# Reshaping a nanobody against a DUF1476 protein

The target is a DUF1476 domain-containing protein from Rhizobiaceae, possibly a single domain of it, and the binder is a 118-residue nanobody.

Target sequence: MTALKKRAQALENQFARQAEIQFKARVRGSKMVGRWAAYTMGLDDVEAYARTVAVKQVVEPHRLLEQLRQDFSSAGVAVSDADIDSRIHQFIEQATDEIFAGQ

Starting nanobody: QVQLVESGGGLVQAGGSLRLSCVVSGSYDIDTIFGWYRQAPGKQRELVAAILTEDAIYYVDSVKGRFTISKDNAKKTVYLQMNSLKPEDTADYFCNLWRLFTPDDEVWGQGTQVTVSS

Predicted starting complex, target first:
Amino acid sequence: MTALKKRAQALENQFARQAEIQFKARVRGSKMVGRWAAYTMGLDDVEAYARTVAVKQVVEPHRLLEQLRQDFSSAGVAVSDADIDSRIHQFIEQATDEIFAGQ
Amino acid sequence: QVQLVESGGGLVQAGGSLRLSCVVSGSYDIDTIFGWYRQAPGKQRELVAAILTEDAIYYVDSVKGRFTISKDNAKKTVYLQMNSLKPEDTADYFCNLWRLFTPDDEVWGQGTQVTVSS
Repeated sequence: MTALKKRAQALENQFARQAEIQFKARVRGSKMVGRWAAYTMGLDDVEAYARTVAVKQVVEPHRLLEQLRQDFSSAGVAVSDADIDSRIHQFIEQATDEIFAGQ
Repeated sequence: QVQLVESGGGLVQAGGSLRLSCVVSGSYDIDTIFGWYRQAPGKQRELVAAILTEDAIYYVDSVKGRFTISKDNAKKTVYLQMNSLKPEDTADYFCNLWRLFTPDDEVWGQGTQVTVSS
């Protein structure tokens, strides 16, 4: 096997693994975000809300912050966009770390 | 205690269709994510499709529009409908599950071989 062929195979394997990890991290991290948001808003069914957040991350990830802002506003809870964004990144990073630790 | 058994693989000509089934034994909850992966000779296993709910489904770009993942909770079965098959889809296909809050709870099936002839 030539060096070029070995390099091409390694790159393909890296891309496949990256996509898997990003998907799992986004879904797991978004549920963590949802639980935090539900507790902050004092919702009764924390897991049901967290599931809606995970769904949003899969379907429309670019609108996740907007959805959370709207939900906080509707609940009368003041949370800044910066705090929401910080929590999203924090939990996705935590989920990423947990996925690697489970390997 | 959860086990996954795939079936439905086989030999098919390019352009053809196959439907893979993954039967789940044991219990799972609403936070369980099912996925289909594939592994071609000399390559690492790669994610093909994943499902959390009927409205939360992920596909890799190479199969979008051709493959459909679905589940039937009453039958405890996850499906992969594969249409417009290409020789590049030739691989062992594996069913998988994991849970959102339990990172070490991943379970794999034994796989089913799909061969697409040109």

The starting design lies against the target's helices. Its framework reaches the target's Q9, E12, N13, E20 and F23, while CDR3 follows K24, V27, R28, K31 and R35. CDR1 meets the target's K31 and R51, and CDR2 covers F23, V55 and V58. Numbering is sequential along each chain and follows no antibody scheme.

All structures and outcomes here come from computation, not experiment. Each variant is built on, and compared with, the best design so far, called the reference.

## Y58D

Y58 in CDR2 rests against the target's F23. With aspartate there, is the variant predicted to bind more tightly or more loosely?

More loosely, and the model cannot place it reliably. A small, charged side chain is probably a poor substitute for an aromatic ring beside phenylalanine.

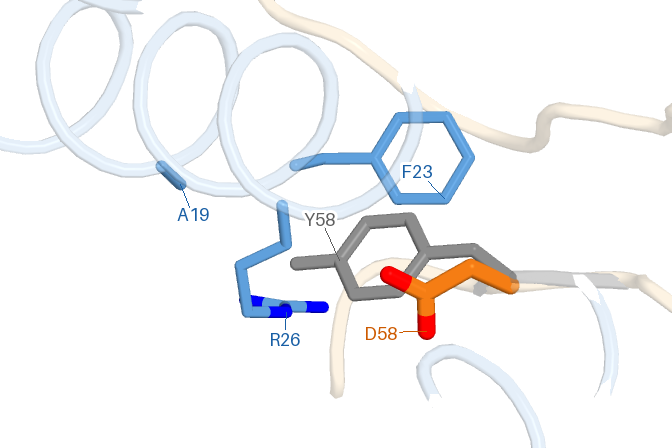
Y58D laid onto the earlier design's pose near target F23, with the old side chain gray, the new one orange and target residues blue. Dashes in these pictures mark polar contacts in a single prediction; some don't hold up in repeat predictions, and the text doesn't count them.

## I30L/I33V

In CDR1, I30 leans on the target's R51, and I33 grazes its F23 and V27. How do these replacements affect predicted binding?

The variant probably outperforms the reference and takes its place. L30 keeps the R51 contact, while V33 has no consistent partner. The binder's L52 gains the target's V55, and L47 loses its E20. The loops may settle more comfortably, but neither replacement can be credited alone.

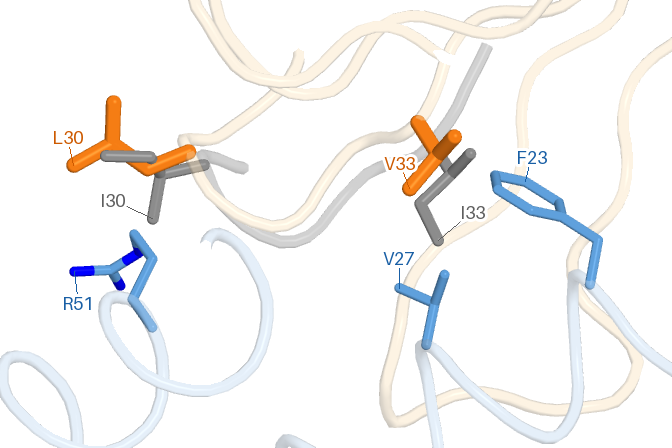
I30L/I33V with target F23, V27 and R51.

## V33G/L100I

V33 has no consistent partner, while L100 in CDR3 touches the target's V27 and K31 and hydrogen-bonds through its backbone to R28. Is this pair expected to make the binder stickier?

No, less sticky, and no dependable pose emerges. Glycine may loosen CDR1, or isoleucine's branching may disturb CDR3; this variant cannot separate the two.

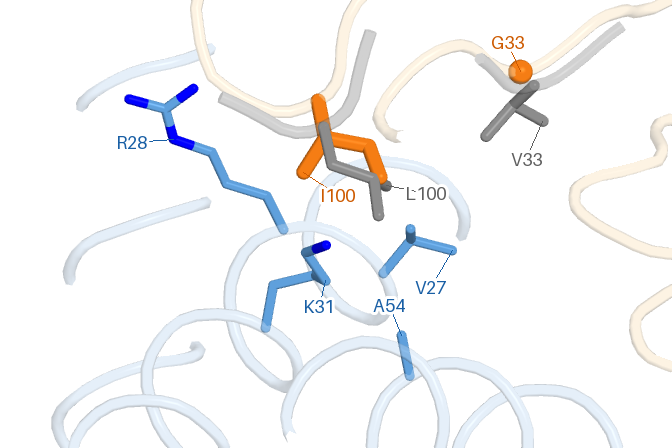
V33G/L100I with target V27, R28, K31 and A54.

## D31Q

D31 in CDR1 forms salt bridges with the target's K31 and R51, though it also lies near the like-charged E47. Does glutamine give tighter or looser predicted binding?

Far looser, with no trustworthy placement. Glutamine can hydrogen-bond but has no charge, so losing the salt bridges probably costs more than relief from E47 returns.

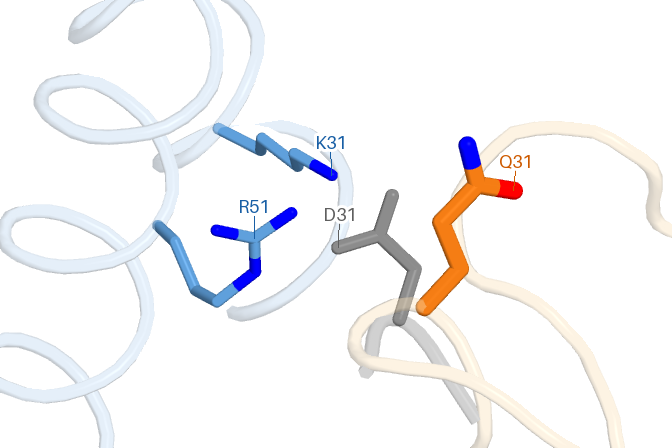
D31Q laid onto the earlier design's pose, with target K31 and R51.

## D31L

Here leucine takes the place of the aspartate that bridges the target's K31 and R51. How does this variant compare in the model?

It probably underperforms the reference by a wide margin, and its pose is uncertain. Polar and greasy neutral replacements both fall short, suggesting that the negative charge matters.

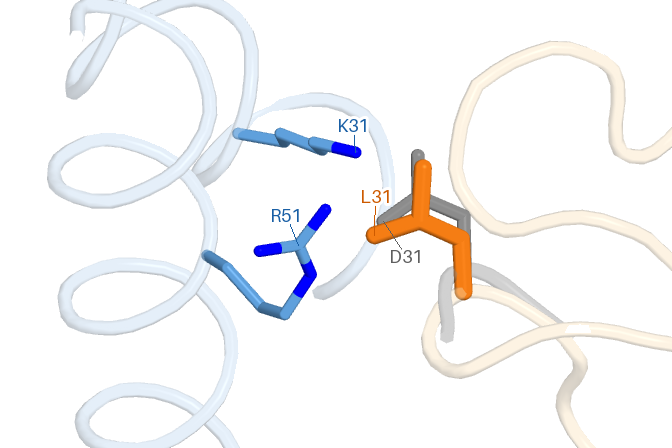
D31L laid onto the earlier design's pose, with target K31 and R51.

## D55S/R99E

D55 in CDR2 only brushes the target's V59, and R99 in CDR3 only brushes its R28. Do serine and glutamate make the binder stickier in the prediction?

No, less sticky. S55 still brushes V59, and E99 finds no lasting partner, although a negative charge might seem suited to R28. These faint contacts do not explain the decline.

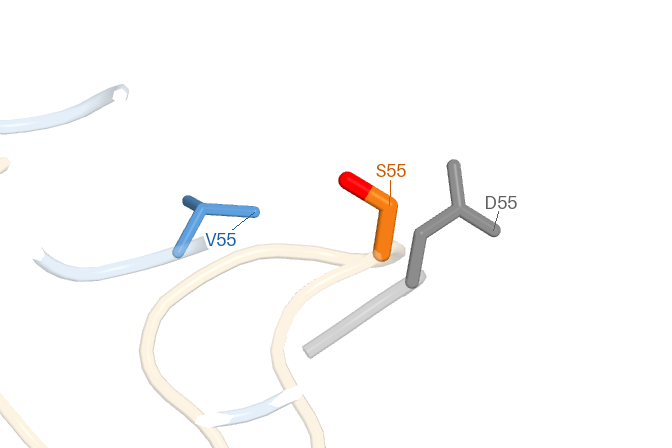
D55S beside target V55.

## L52F/A56V

In CDR2, L52 touches the target's V55, and A56 its V55 and V58. With both enlarged, is the modelled binding tighter or looser?

Neither; predicted affinity roughly matches the reference, which stays. F52 turns to the target's V27, and V56 adds F23. The binder's Y37 gains hydrogen bonds to the target's E20 and K24, but the D31 bridge to R51 and the Q44 bond to N13 disappear. Gains and losses seem to cancel.

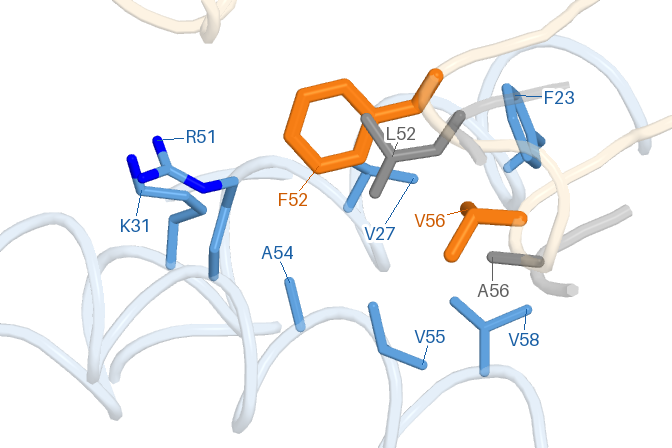
L52F/A56V with target F23, V27, V55 and V58.

## L52I/T53L

L52 sits against the target's V55, which its CDR2 neighbor T53 scarcely reaches. What do isoleucine and leucine do to computed binding?

The variant probably underperforms the reference. I52 meets the target's F23, V27 and V58, and L53 its R51 and V55, while the binder's A56 loses V58. The contacts offer no clear reason, but they show that extra hydrophobic contact need not improve a design.

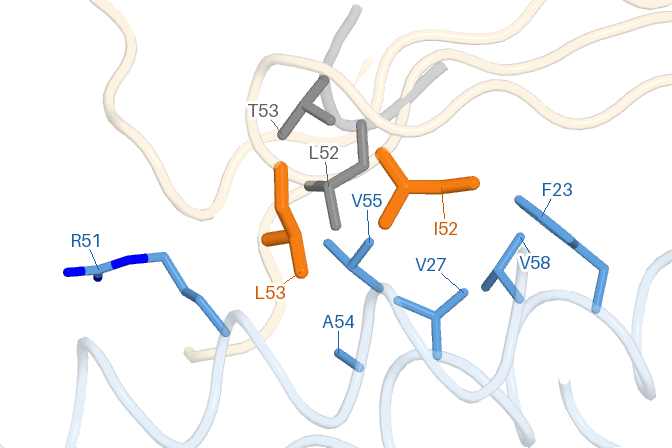
L52I/T53L with target F23, V27, R51, V55 and V58.

## P103Y/E106N

In CDR3, P103 lies against the target's R28, and E106 forms a salt bridge with its K24 while sitting near E20. Is this variant predicted to be stickier?

No, much less sticky, and the model settles on no convincing pose. Losing proline's rigidity, losing the salt bridge, or both could be responsible.

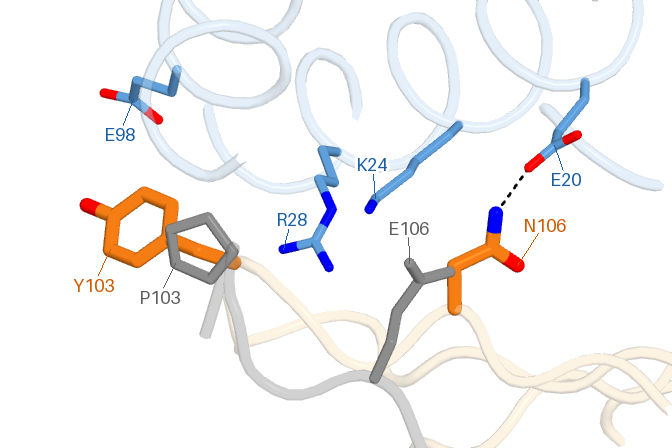
P103Y/E106N with target E20, K24 and R28.

## L30I/D31L

L30 touches the target's R51, and D31 bridges its K31 and R51. With isoleucine restored at 30 and leucine at 31, is binding expected to be tighter or looser?

Far looser, without a reliable pose. D31L alone gave a similarly large drop, so the missing charge is the likely cause.

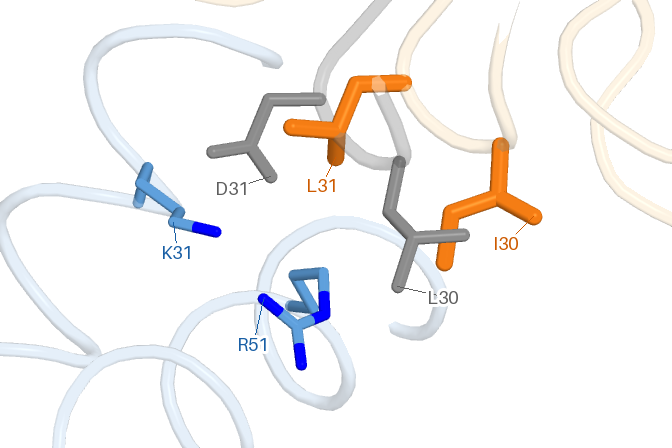
L30I/D31L with target K31 and R51.

## L100I

L100 contacts the target's V27 and K31, with a backbone hydrogen bond to R28. How does isoleucine fare in the model as the only replacement?

It probably outperforms the reference and is carried forward. I100 keeps those interactions and also nestles against R28. The binder's F101 gains the target's M32 and V33 gains F23, although the D31–R51 and K43–E12 salt bridges and the G42–Q9 hydrogen bond lapse. Isoleucine's shape seems to seat CDR3 better, which points to glycine as the liability in V33G/L100I.

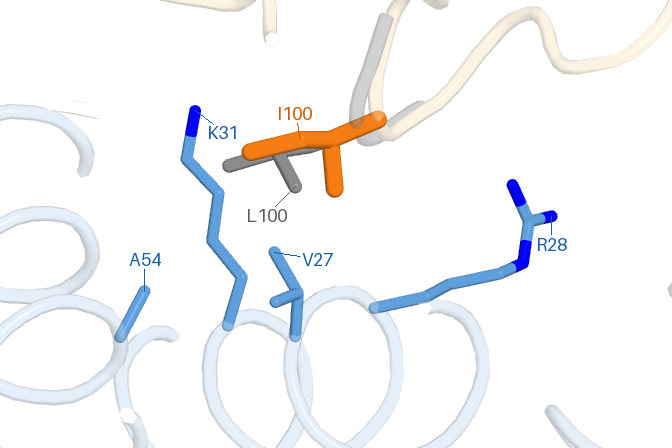
L100I with target V27, R28, K31 and A54.

## Y58N

Y58 still rests on the target's F23. Does neutral asparagine make the binder stickier in the prediction?

No, less sticky. N58 still touches F23, and the binder's K43 regains its bridge to the target's E12, while L47 loses E20. As with aspartate, a small polar group probably cannot cover the phenylalanine as tyrosine does.

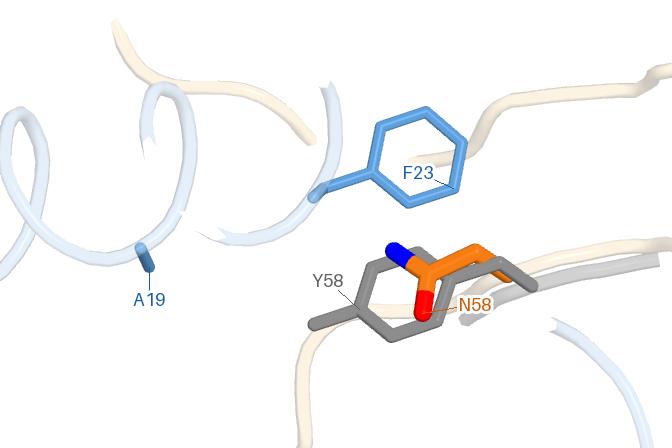
Y58N with target A19 and F23.

## D31Q/F101Y

D31 now bridges only the target's K31, while F101 in CDR3 spreads across its R28, K31, M32 and R35. Is this pair predicted to tighten or loosen binding?

It loosens it. Q31 has no steady partner. Y101 hydrogen-bonds to the target's E47 and, through its backbone, to R28, but loses M32. The missing salt bridge is a plausible cause, and tyrosine's own effect remains unresolved.

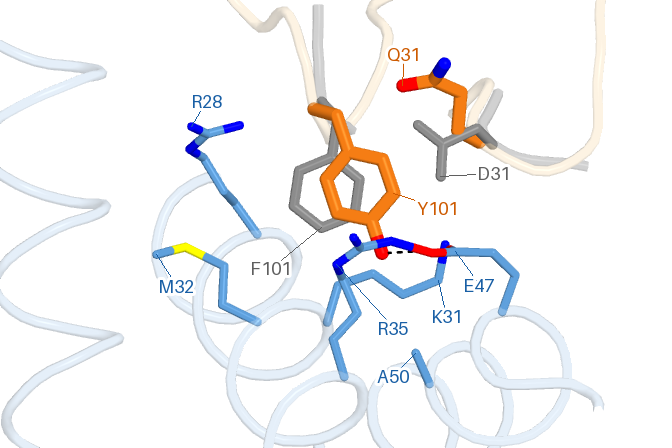
D31Q/F101Y with target R28, K31, M32, R35 and E47.

## W98Y

W98 in CDR3 covers the target's K24 and V27. How does a smaller aromatic affect modelled binding?

It probably underperforms the reference. Y98 still touches K24 and hydrogen-bonds to its backbone, but no longer reaches V27, and the binder's F101 loses the target's M32. Polar contacts gained elsewhere apparently cannot make up for tryptophan's broad surface.

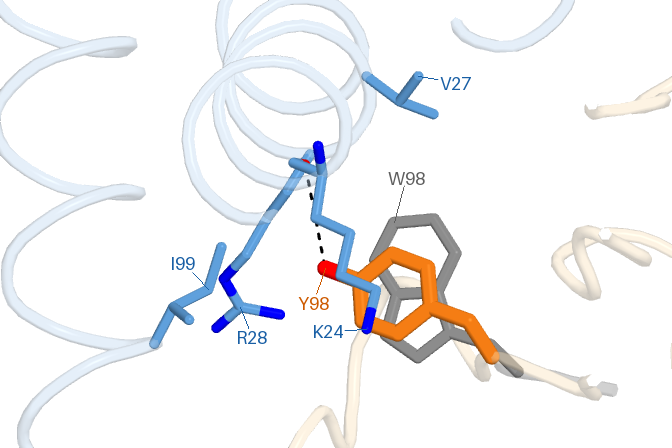
W98Y with target K24, V27 and R28.

## E106D

E106 pairs with the target's K24 but sits close to its negatively charged E20. Is the shorter aspartate expected to make the binder stickier?

Yes, stickier, and this variant becomes the reference. D106 keeps the K24 salt bridge, and the binder's D104 picks up the target's G102. A shorter side chain may hold the bridge with less repulsion from E20, though the two acids remain neighbors.

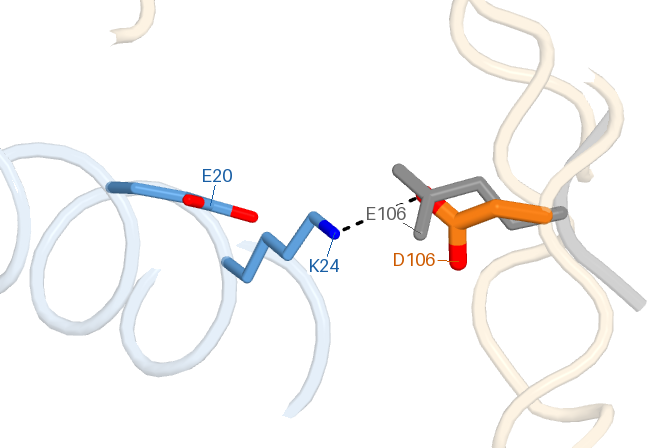
E106D with target E20 and K24.

## I57T/T102S

I57 in CDR2 just skims the target's V58, and T102 in CDR3 has no regular partner. Are these smaller side chains predicted to give a tighter or a looser binder?

Tighter, and both are kept. T57 still skims V58, S102 lightly touches the target's R28, and the binder's D104 lets go of G102. Such marginal contacts leave the gain unexplained.

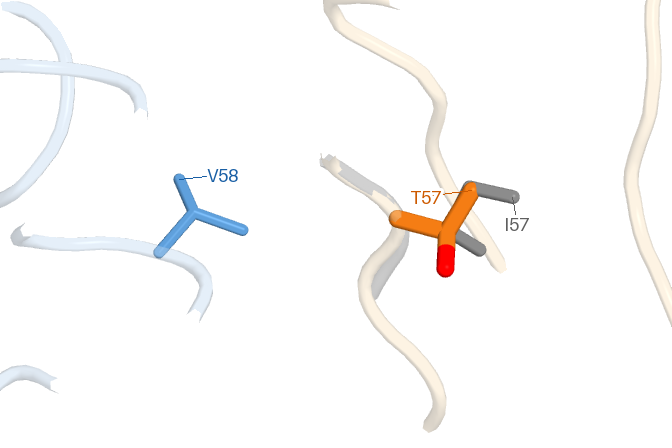
I57T beside target V58.

## L52I/W98F

L52 now touches the target's A54, and W98 its K24 and V27. How does this pair compare in the model?

It probably underperforms the reference by a wide margin. I52 moves to the target's V58, and F98 trades V27 for R28. The binder's Y37 loses its hydrogen bond to E20 and F101 loses R28, despite new polar contacts elsewhere. Shrinking tryptophan again uncovers V27, but L52I also appeared in an earlier decline, so either may contribute.

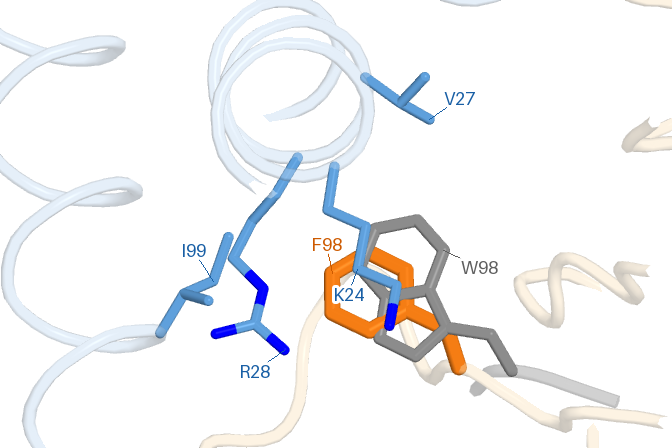
W98F with target K24, V27 and R28.

## Y58H/F101L

Y58 lies against the target's F23, and F101 spans its R28, K31, M32 and R35. Do histidine and leucine make the binder stickier in the prediction?

No, less sticky. H58 retains F23, but the binder's V33 loses it. L101 touches K31 and makes a backbone hydrogen bond to R28, abandoning M32 and R35. Reduced coverage at either position could account for the result.

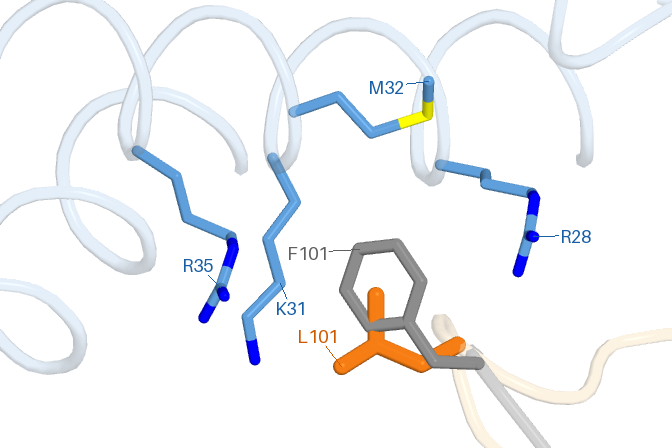
F101L with target R28, K31, M32 and R35.

## The final design

The best design carries I30L/I33V/I57T/L100I/T102S/E106D. It is predicted to bind far better than the starting nanobody, with a confidently modelled interface.

Final nanobody: QVQLVESGGGLVQAGGSLRLSCVVSGSYDLDTVFGWYRQAPGKQRELVAAILTEDATYYVDSVKGRFTISKDNAKKTVYLQMNSLKPEDTADYFCNLWRIFSPDDDVWGQGTQVTVSS

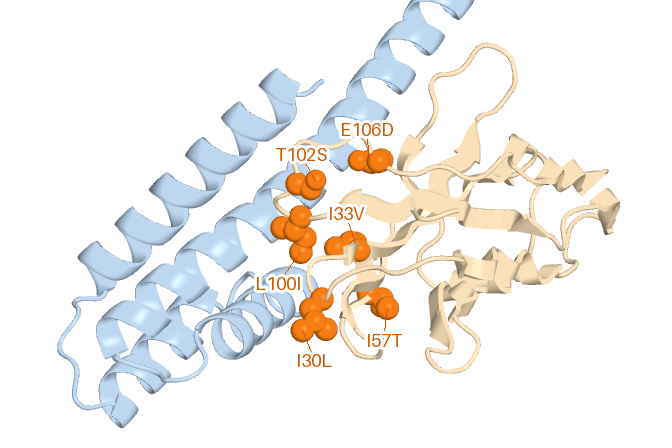
The final complex, with the target pale blue, the binder pale orange and side chains that differ from the start as orange spheres.

## What this target wants

The predictions favor negative charges facing the target's basic residues. Aspartate at binder position 31 pairs with the target's K31 and, in the final model, R35; every variant that neutralizes it fares worse. At 106, aspartate is preferred to glutamate for pairing with the target's K24.

They also favor broad hydrophobic cover along the helices: tyrosine at 58 against the target's F23, tryptophan at 98 over K24 and V27, and isoleucine at 100 among V27, R28 and K31. Phenylalanine at 101 extends that cover to M32 and R35, though it is only ever replaced alongside another residue. The framework's Y37, K43, Q44 and L47 hold the target's E12, N13, E20 and F23, but are never varied.

The computed results argue against small polar residues at 58, smaller rings at 98 and, probably, glycine at 33 or giving up P103 and the acid at 106 together. Extra bulk in CDR2 brings no predicted benefit. The favored changes are modest adjustments of shape and length that preserve the main charges and aromatic rings.